# DUF2007 domain-containing protein and an antibody Fv, mutation by mutation

The target is DUF2007 domain-containing protein, from bacteria.

Target sequence: MAFSLFRVKYVPVYTAFDVNRAWIVQEKLLCNGIKASIEVESCTQADLCASKASYSVCVPGNKANKAKELLDK

Starting Fv, VH then VL, each chain numbered sequentially: VH: QVQLVQSGAEVKKPGSSVKVSCKASGYTLSSLIIHWVRQAPGQGLEWIGYIVPKVGMTEYNQKFKDKATITADESTNTAYMELSSLRSEDTAVYYCARLEAGRLYWGQGTLVTVSS VL: DIQMTQSPSTLSASVGDRVTITCSASSSVVILHWYQQKPGKAPKLLIYTVDNLASGVPARFSGSGSGTEFTLTISSLQPDDFATYYCHQANNSPYTFGQGTKVEVK

Backbone model:
């Protein structure tokens, strides 16, 4: 069986328009044992988004519910 | 004030191992994420990995996965990095660091020299 | 893995010069830091998350950029600024550094 060939996909659990808030959330998740990355979602329709980027904190999909629970505390 | 104080310089022979310590003060180790970074002589900084002492979670740069083992002892407020099967190219200054949003604290560095 | 490339590798400058150092990432980053390092010492944080000045850092230092291209600027170089500078991404593991830029006296 080749189950070890697949990584768990990372999914967003928090989104912010301030990169420093996303970084603080990432650190909180890491401190509670949940690996986390930050992804940029650039708004390509500038007039609609006022050229604002959004920053998503992403975790392994099997940790998403636990992550959301920690962030709601 | 957080301080990270590292163990002293080491001179090691090829094939041996070394364990570098990093003692935190001003915070409990369980509230920190401790990173390890190396700098070979005349070279840049390389990220090795981190530990989350509260839960024991680690993550490693793949380059160092079979070289470095990062651990922590909450009772002594100390993180450790062990380097195995030392070679001359492992000669470097090794730093522990707390890379926190808005605040960064680096240990003073530990020189590990590997020579015959 | 996100590779970080700095330019130039070495820069000769005089006190009073405007110094610009660039950092290119192999993919988009947003958690991008700049450090200063002097020989025999640990790195010191200058700029965090692209453009935020760290506490105690002189205002002549500034950061800018987005996506994959980032810049550290020293508006008027001072004698204390001769050092090596590193960019660093903390978006994704492995948390990689640029290779460094040495700013030396002309």
């Amino acid at each position: 069986m080749a189950f070890s060939l697949f990584r768990v996909k990372y999914v967003p659990v928090y989104t912010a328009f301030d990169v420093n808030r996303a970084w603080i959330v990432q650190e909180k998740l890491l401190c509670n044992g949940i690996k986390a990355s930050i992804e940029v979602e650039s708004c390509t329709q500038a007039d609609l988004c006022a050229s604002k980027a959004s920053y998503s904190v992403c975790v392994p999909g099997n940790k998403a519910n636990k992550a959301k629970e920690l962030l709601d505390k | 004030q957080v301080q990270l104080v590292q163990s002293g310089a080491e001179v090691k022979k090829p094939g041996s191992s070394v364990k570098v310590s990093c003692k935190a003060s001003g915070y409990t180790l369980s509230s920190l994420i401790i990173h390890w970074v190396r700098q070979a002589p005349g070279q840049g900084l390389e990220w090795i990995g981190y530990i989350v002492p509260k839960v024991g979670m680690t993550e490693y740069n793949q380059k160092f996965k079979d070289k470095a083992t990062i651990t922590a002892d909450e009772s002594t407020n100390t993180a450790y990095m062990e380097l195995s099967s030392l070679r001359s190219e492992d000669t470097a200054v090794y730093y522990c660091a707390r890379l926190e949003a808005g605040r960064l604290y680096w240990g003073q560095g530990t020189l590990v020299t590997v020579s015959s | 893995d996100i590779q970080m490339t700095q330019s130039p590798s070495t820069l000769s400058a005089s006190v009073g010069d405007r110094v610009t150092i660039t950092c290119s990432a192999s993919s988009s980053v947003v958690i991008l830091h700049w450090y200063q390092q002097k020989p025999g010492k640990a790195p010191k944080l200058l700029i965090y998350t692209v453009d935020n000045l760290a506490s105690g850092v002189p205002a002549r230092f500034s950061g800018s950029g987005s996506g994959t291209e980032f810049t550290l600027t020293i508006s008027s170089l001072q004698p204390d600024d001769f050092a090596t500078y590193y960019c660093h991404q903390a978006n994704n593991s492995p948390y990689t550094f640029g290779q460094g830029t040495k700013v030396e006296v002309k």

Structures and outcomes alike are computed here: every verdict on binding comes from scoring modelled interfaces, and nothing has been measured in a laboratory.

## Trial 1: VH V55I/R103L with VL N92Y

What happens when the starting design takes V55I in CDR-H2, R103L in CDR-H3 and N92Y in CDR-L3 together?

Result: The triple mutant outperforms the starting design in silico and becomes the current lead, carrying all three mutations. VL N92 only grazes target S37, I38 and E39, whereas Y92 forms a hydrogen bond with target E39. VH V55 rests on target N32; I55 spreads lighter contact over L30, C31, N32 and G33. Position 103 has no steady target contact either way. Some contacts disappear, including VL Y48 against target W23. The new bond to E39 may help, but the three mutations are not separated.

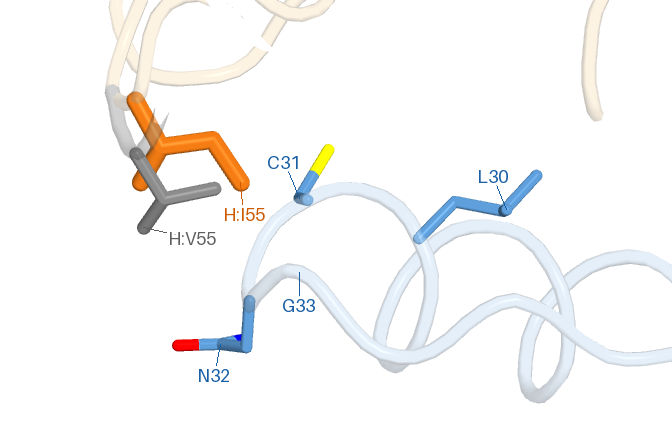
VH V55I beside target residues L30, C31, N32 and G33, with the old side chain gray, the new one orange and the target blue. Dashes in these pictures mark polar contacts in a single prediction; the text follows the consensus of the predictions, so the two can differ.

## Trial 2: VH I33W with VL H33L

Both chains have a residue 33 in their first CDR. How does the current lead respond to I33W in VH and H33L in VL?

Result: Predicted binding is far weaker, so the current lead stands. In it, VH I33 sits against target L30 and C31, and VL H33 against target W23. The pair's model is too uncertain to show what W33 and L33 touch instead. One inference is that tryptophan is too bulky for the place isoleucine fills, but the loss of histidine could matter as much.

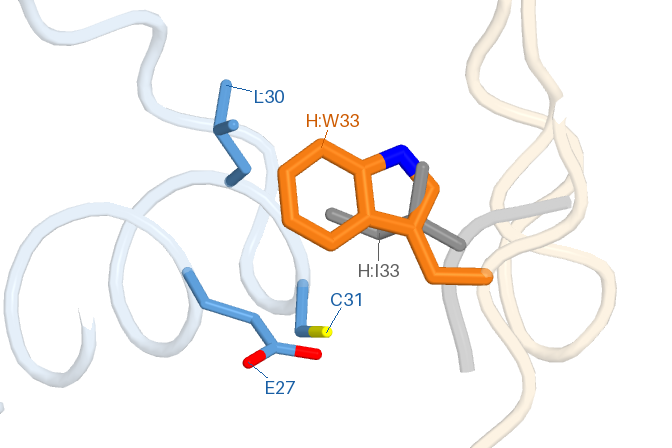
VH I33W, laid onto the earlier design's pose, near target residues E27, L30 and C31.

## Trial 3: VH A101M with VL Y92N

Can the current lead take a longer, nonpolar side chain at VH 101 in CDR-H3 while VL 92 returns to asparagine?

Result: The double mutant is far inferior by the score, and neither mutation is kept. VH A101 lies against target W23 and I24, and VL Y92 holds its hydrogen bond to target E39. With no reliable pose for the mutant, the fate of these contacts is unknown. Losing the tyrosine's bond is a possible cause, though methionine at 101 is not cleared.

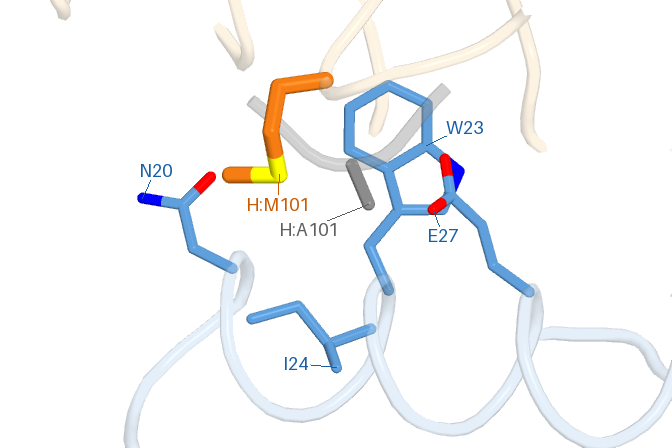
VH A101M near target residues N20, W23, I24 and E27.

## Trial 4: VH R98K/A101R

Two CDR-H3 positions change: R98K keeps a positive charge, and A101R introduces one. How does the pair compare with the current lead?

Result: It underperforms by a wide margin in silico, and the current lead is unchanged. R98 has no steady target contact there, while A101 touches target W23 and I24. The mutant's placement is not predicted reliably. A plausible inference is that a long, charged arginine suits the largely nonpolar surroundings of W23 and I24 poorly, although R98K is not tested apart from it.

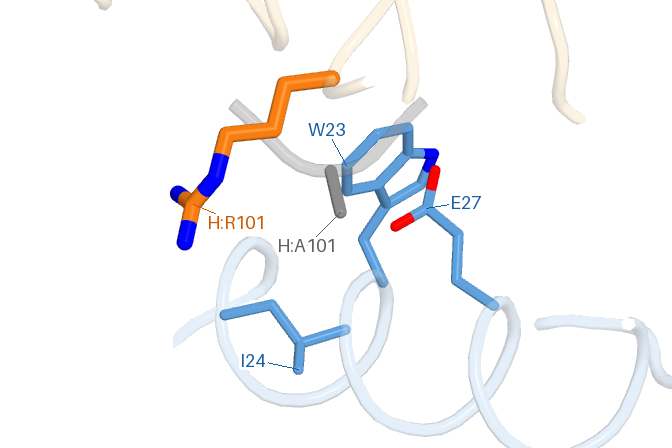
VH A101R near target residues W23, I24 and E27.

## Trial 5: VH L104D

This single mutation replaces a nonpolar side chain near the end of CDR-H3 with a negatively charged one. What does it do to the current lead?

Result: There is a predicted gain, and L104D joins the current lead. L104 makes only slight contact with target W23, and D104 makes none that is steady. Elsewhere, VH I33 gains contact with target E27. As the mutation is alone, the gain belongs to it, but the contacts offer no clear reason. At most they suggest that a nonpolar side chain is not needed here.

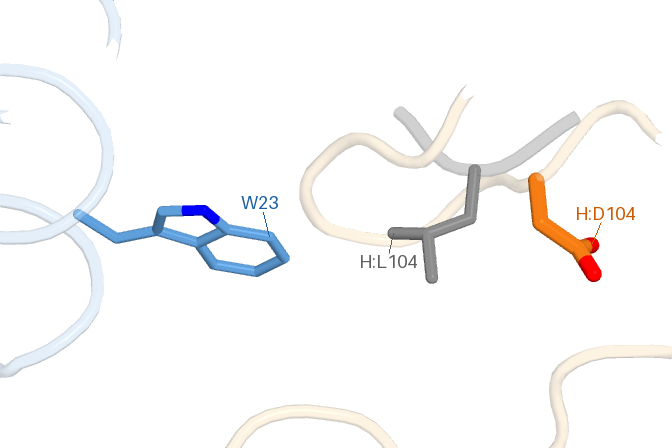
VH L104D near target residue W23.

## Trial 6: VL I31L/T49I

I31L reshapes a nonpolar side chain in CDR-L1, and T49I swaps a small polar one in CDR-L2 for a larger nonpolar one. Do they suit the current lead?

Result: By the score the pair is far inferior, and neither mutation is carried forward. L31 in fact settles against target W23 and I38, where I31 has only light contact with V19 and I38. I49 still touches V19, N20 and W23, but the hydrogen bond from T49 to target N20 is gone. Isoleucine has no hydroxyl to replace it, a likely part of the cost. The salt bridge between VH R98 and target E27 also vanishes.

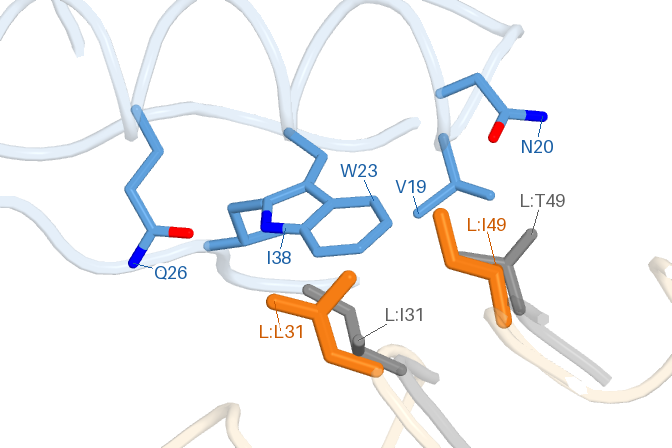
VL T49I and I31L near target residues V19, N20, W23, Q26 and I38.

## Trial 7: VH A101L with VL I31L

VL I31L returns, now beside A101L in CDR-H3. How does this combination fare against the current lead?

Result: It is superior by the score, and both mutations enter the current lead. VH A101 touches only target W23 here, while L101 reaches N20, W23 and I24. VL L31 sits against target I38. A larger nonpolar surface around W23 is a reasonable explanation, though the gain belongs to the pair. That I31L appears in a favored pair also makes T49I the likelier culprit in Trial 6, without proving it.

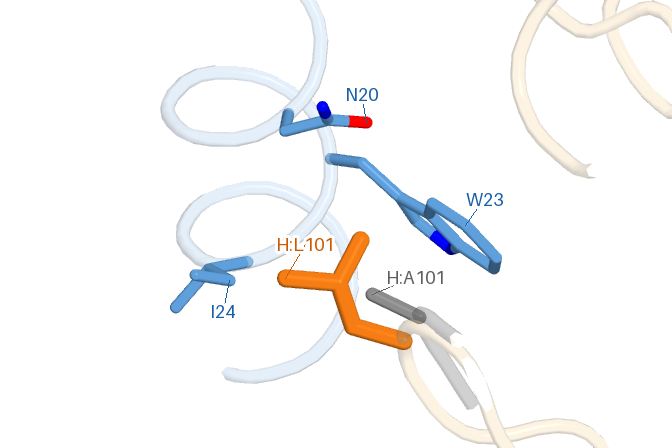
VH A101L near target residues N20, W23 and I24.

## Trial 8: VH E100F with VL Y48F/N91Q

What if the current lead receives an aromatic residue at VH 100 in CDR-H3, loses a hydroxyl at VL 48 in the framework, and gains a longer amide side chain at VL 91 in CDR-L3?

Result: Predicted binding is much weaker, and all three mutations are dropped. In the current lead, E100 lightly touches target W23, Y48 rests on W23, and the N91 side chain hydrogen-bonds to the backbone of target I38. The triple mutant has no trustworthy pose, so its contacts cannot be compared, and the loss cannot be assigned to any one mutation.

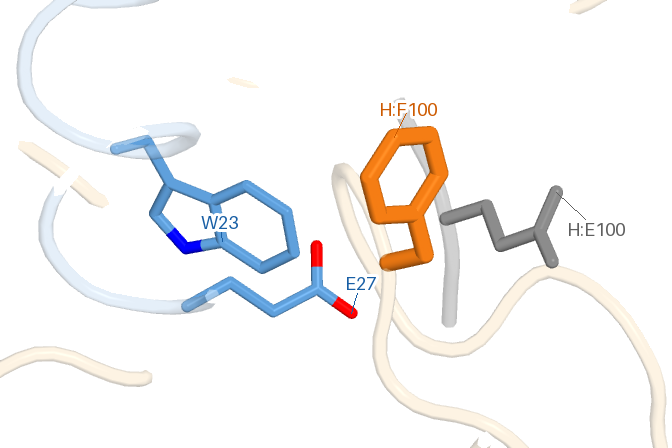
VH E100F near target residues W23 and E27.

## Trial 9: VH E100F

What does E100F do when it is the only change to the current lead?

Result: Alone, it is far inferior by the score, so E100 stays. F100 makes more contact than E100 did, lying against target W23 and E27. Yet the backbone hydrogen bond from VH T58 to target K35 is lost, as are the R98 salt bridge with E27 and the contact between L101 and I24. The inference is that a bulky aromatic ring here disturbs neighboring contacts worth more than its own.

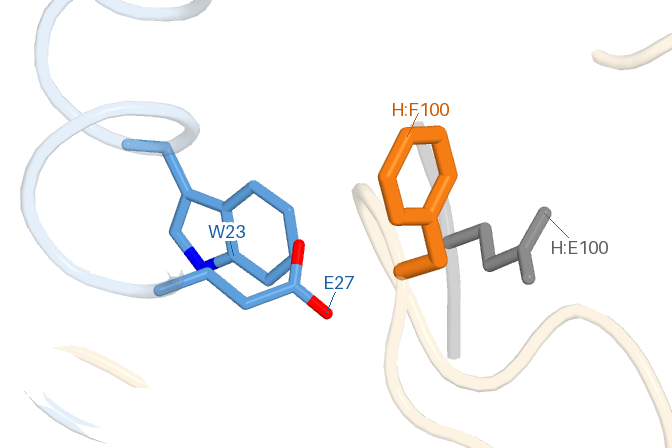
VH E100F near target residues W23 and E27.

## Trial 10: VL Y48F/Y95Q

Y48F removes a hydroxyl in the framework, and Y95Q replaces an aromatic side chain in CDR-L3 with a polar one. How does the current lead respond?

Result: The pair outperforms it in silico, and both mutations are carried forward. F48 keeps the contact that Y48 has with target W23, while position 95 has no steady target contact before or after. VL L31 gains contact with W23. It seems that the aromatic ring at 48 matters more than its hydroxyl, although Y95Q may contribute to the gain.

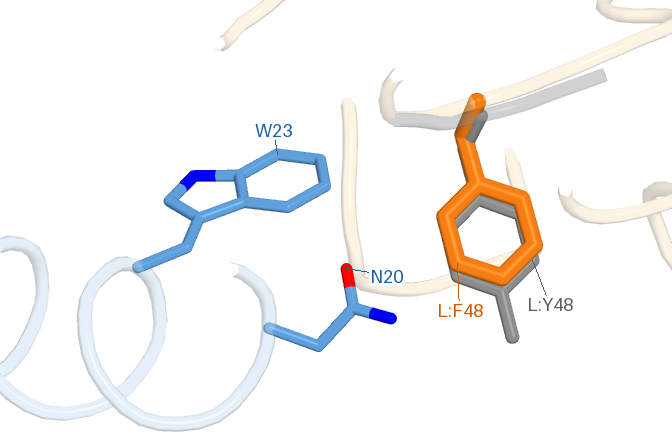
VL Y48F near target residues N20 and W23.

## Trial 11: VH P53L/M57D/E100F

Two CDR-H2 mutations, P53L and M57D, accompany E100F in CDR-H3. Where does this leave the design relative to the current lead?

Result: Far behind it by the score; none of the three is kept. M57 covers target L30, G33 and K35, but the shorter, charged D57 has only faint contact with G33. Position 53 has no steady target contact. F100 meets W23, yet VL H33, F48 and T49 all lose theirs. E100F is already harmful alone in Trial 9, so the added cost of M57D, though plausible, is unproven.

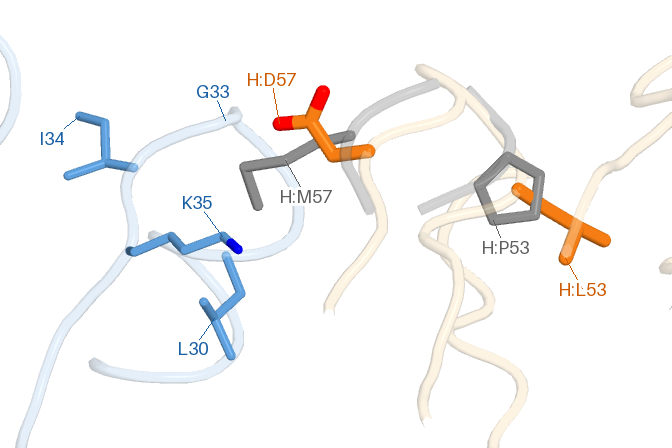
VH M57D and P53L near target residues L30, G33, I34 and K35.

## Trial 12: VH L29F/E100F with VL N91Q

Does the current lead tolerate a larger CDR-H1 side chain at VH 29 together with E100F and VL N91Q?

Result: No; the combination is far inferior in silico, and the current lead stays as it is. L29 has no steady target contact, E100 touches target W23 lightly, and the N91 side chain bonds to the backbone of target I38. The mutant's pose is unreliable. E100F is enough to expect a loss, leaving L29F and N91Q unjudged.

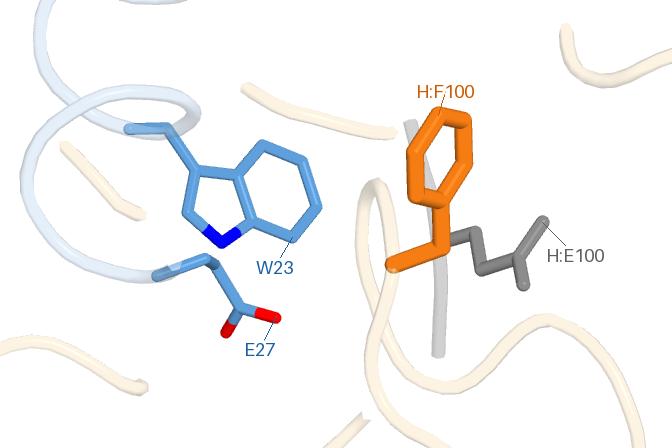
VH E100F, laid onto the earlier design's pose, near target residues W23 and E27.

## Trial 13: VH M57D/E100F

How does the current lead fare with M57D and E100F, this time without P53L?

Result: Predicted binding is again far weaker, and both mutations are rejected. M57 gives the current lead nonpolar contact with target L30, G33 and K35. No dependable pose shows what D57 does, but aspartate is a poor substitute for methionine against L30. That remains an inference, because E100F accompanies it.

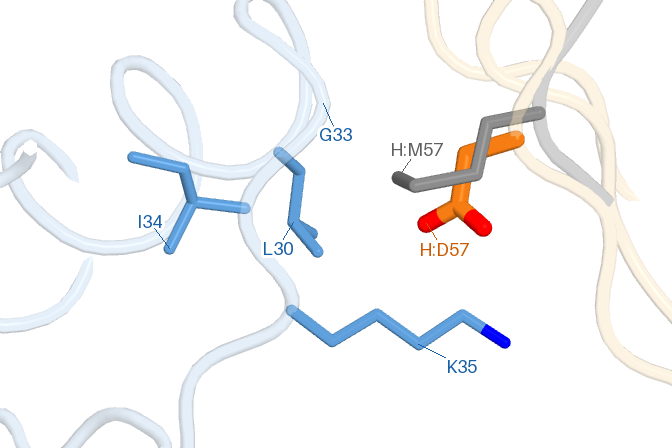
VH M57D, laid onto the earlier design's pose, near target residues L30, G33, I34 and K35.

## Trial 14: VH E100F with VL N91Q

What becomes of the current lead when only E100F and N91Q are combined?

Result: A large predicted loss follows, and neither mutation is adopted. N91 uses its side chain to hydrogen-bond with the backbone of target I38. Glutamine keeps the amide but is longer, so it may not place it equally well. The uncertain pose cannot confirm this, and E100F could account for the loss.

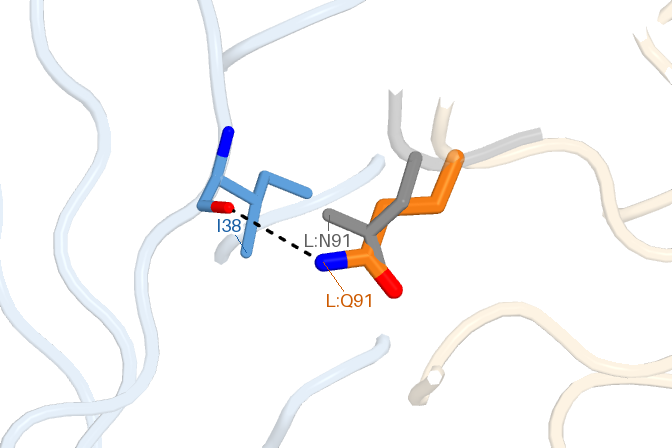
VL N91Q near target residue I38.

## Trial 15: VH E100F with VL D51S

D51S removes a negative charge from CDR-L2. With E100F alongside, how does it compare with the current lead?

Result: The pair is far inferior by the score and goes no further. Position 51 has no steady target contact in either version. F100 sits against target W23, but VL F48 and T49 lose contact with that same residue, and the T58 backbone bond to target K35 disappears. This fits the idea that F100 gains its place at its neighbors' expense.

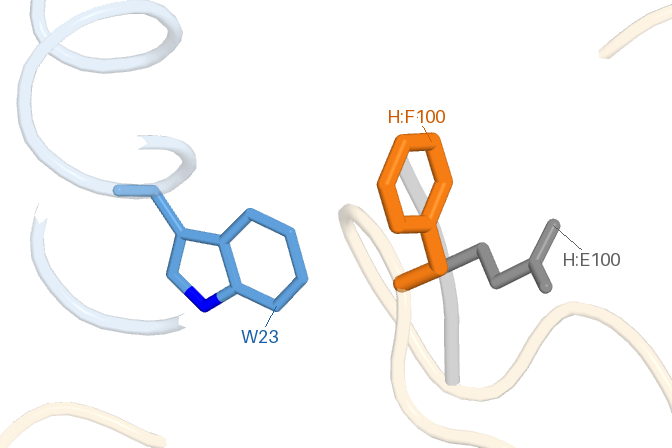
VH E100F near target residue W23.

## Trial 16: VH I33L/E59D with VL L31P

I33L in CDR-H1 and E59D in CDR-H2 are conservative changes; L31P puts proline in CDR-L1. Does the current lead accept them together?

Result: It does not: the triple mutant underperforms heavily in silico and is discarded. VH I33 contacts target L30 and C31, E59 lightly touches K35, and VL L31 rests on W23 and I38. The mutant pose is unreliable. Proline offers a smaller nonpolar side chain than leucine, a possible cause, but the mutations are not separated.

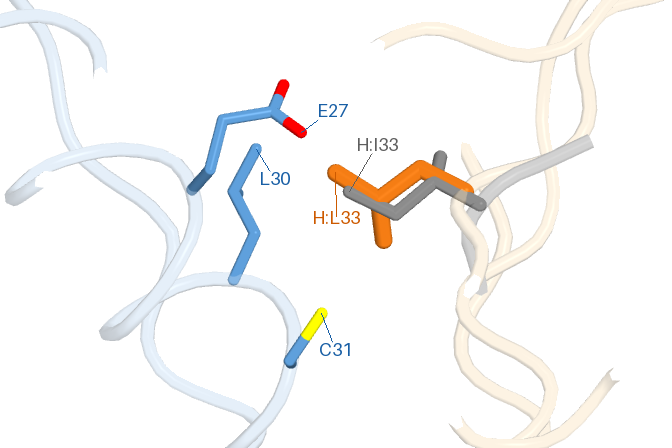
VH I33L, laid onto the earlier design's pose, near target residues E27, L30 and C31.

## The best design

The overall best is the lead from Trial 10, with VH V55I/A101L/R103L/L104D and VL I31L/Y48F/N92Y/Y95Q. It is far superior to the starting design by the score, with moderate confidence in its modelled interface.

Best design, VH then VL: VH: QVQLVQSGAEVKKPGSSVKVSCKASGYTLSSLIIHWVRQAPGQGLEWIGYIVPKIGMTEYNQKFKDKATITADESTNTAYMELSSLRSEDTAVYYCARLELGLDYWGQGTLVTVSS VL: DIQMTQSPSTLSASVGDRVTITCSASSSVVLLHWYQQKPGKAPKLLIFTVDNLASGVPARFSGSGSGTEFTLTISSLQPDDFATYYCHQANYSPQTFGQGTKVEVK

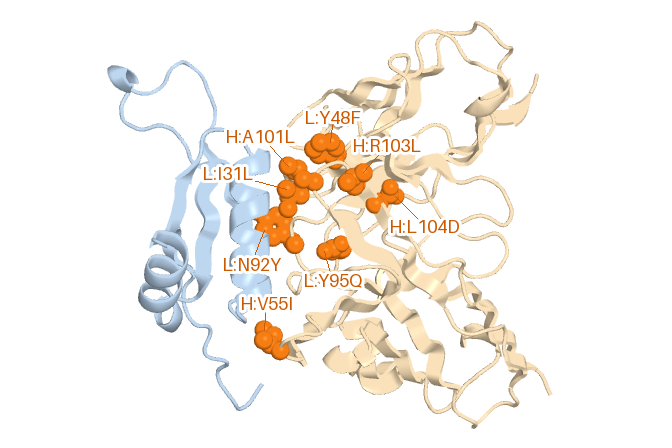
The whole final complex, with the target pale blue, the binder pale orange and the side chains that differ from the start shown as orange spheres.

## What this target wants from a binder

The predictions favor a nonpolar and aromatic surround for target W23. VH L99 and L101 and VL L31, H33 and F48 all touch it. Leucine at VH 101 and VL 31 is supported as a pair, and phenylalanine at VL 48 alongside Y95Q. VL T49 should stay small and able to hydrogen-bond with target N20; isoleucine there is the likelier fault in its failed pair.

Around target L30, C31, G33 and K35, the predictions favor keeping VH I33 and M57. Tryptophan and leucine at 33, and aspartate at 57, appear only in losing combinations, so the case against each is suggestive. At the other edge, VL N91 bonds to the backbone of target I38 and Y92 to E39. Keeping both is sensible, though neither is tested alone.

The clearest warning is VH E100F: it loses badly by itself and in every combination tried. The clearest single gain is VH L104D, which shows that a position without steady target contact can still matter to the prediction. More contact with W23 is not enough if a new side chain costs its neighbors theirs.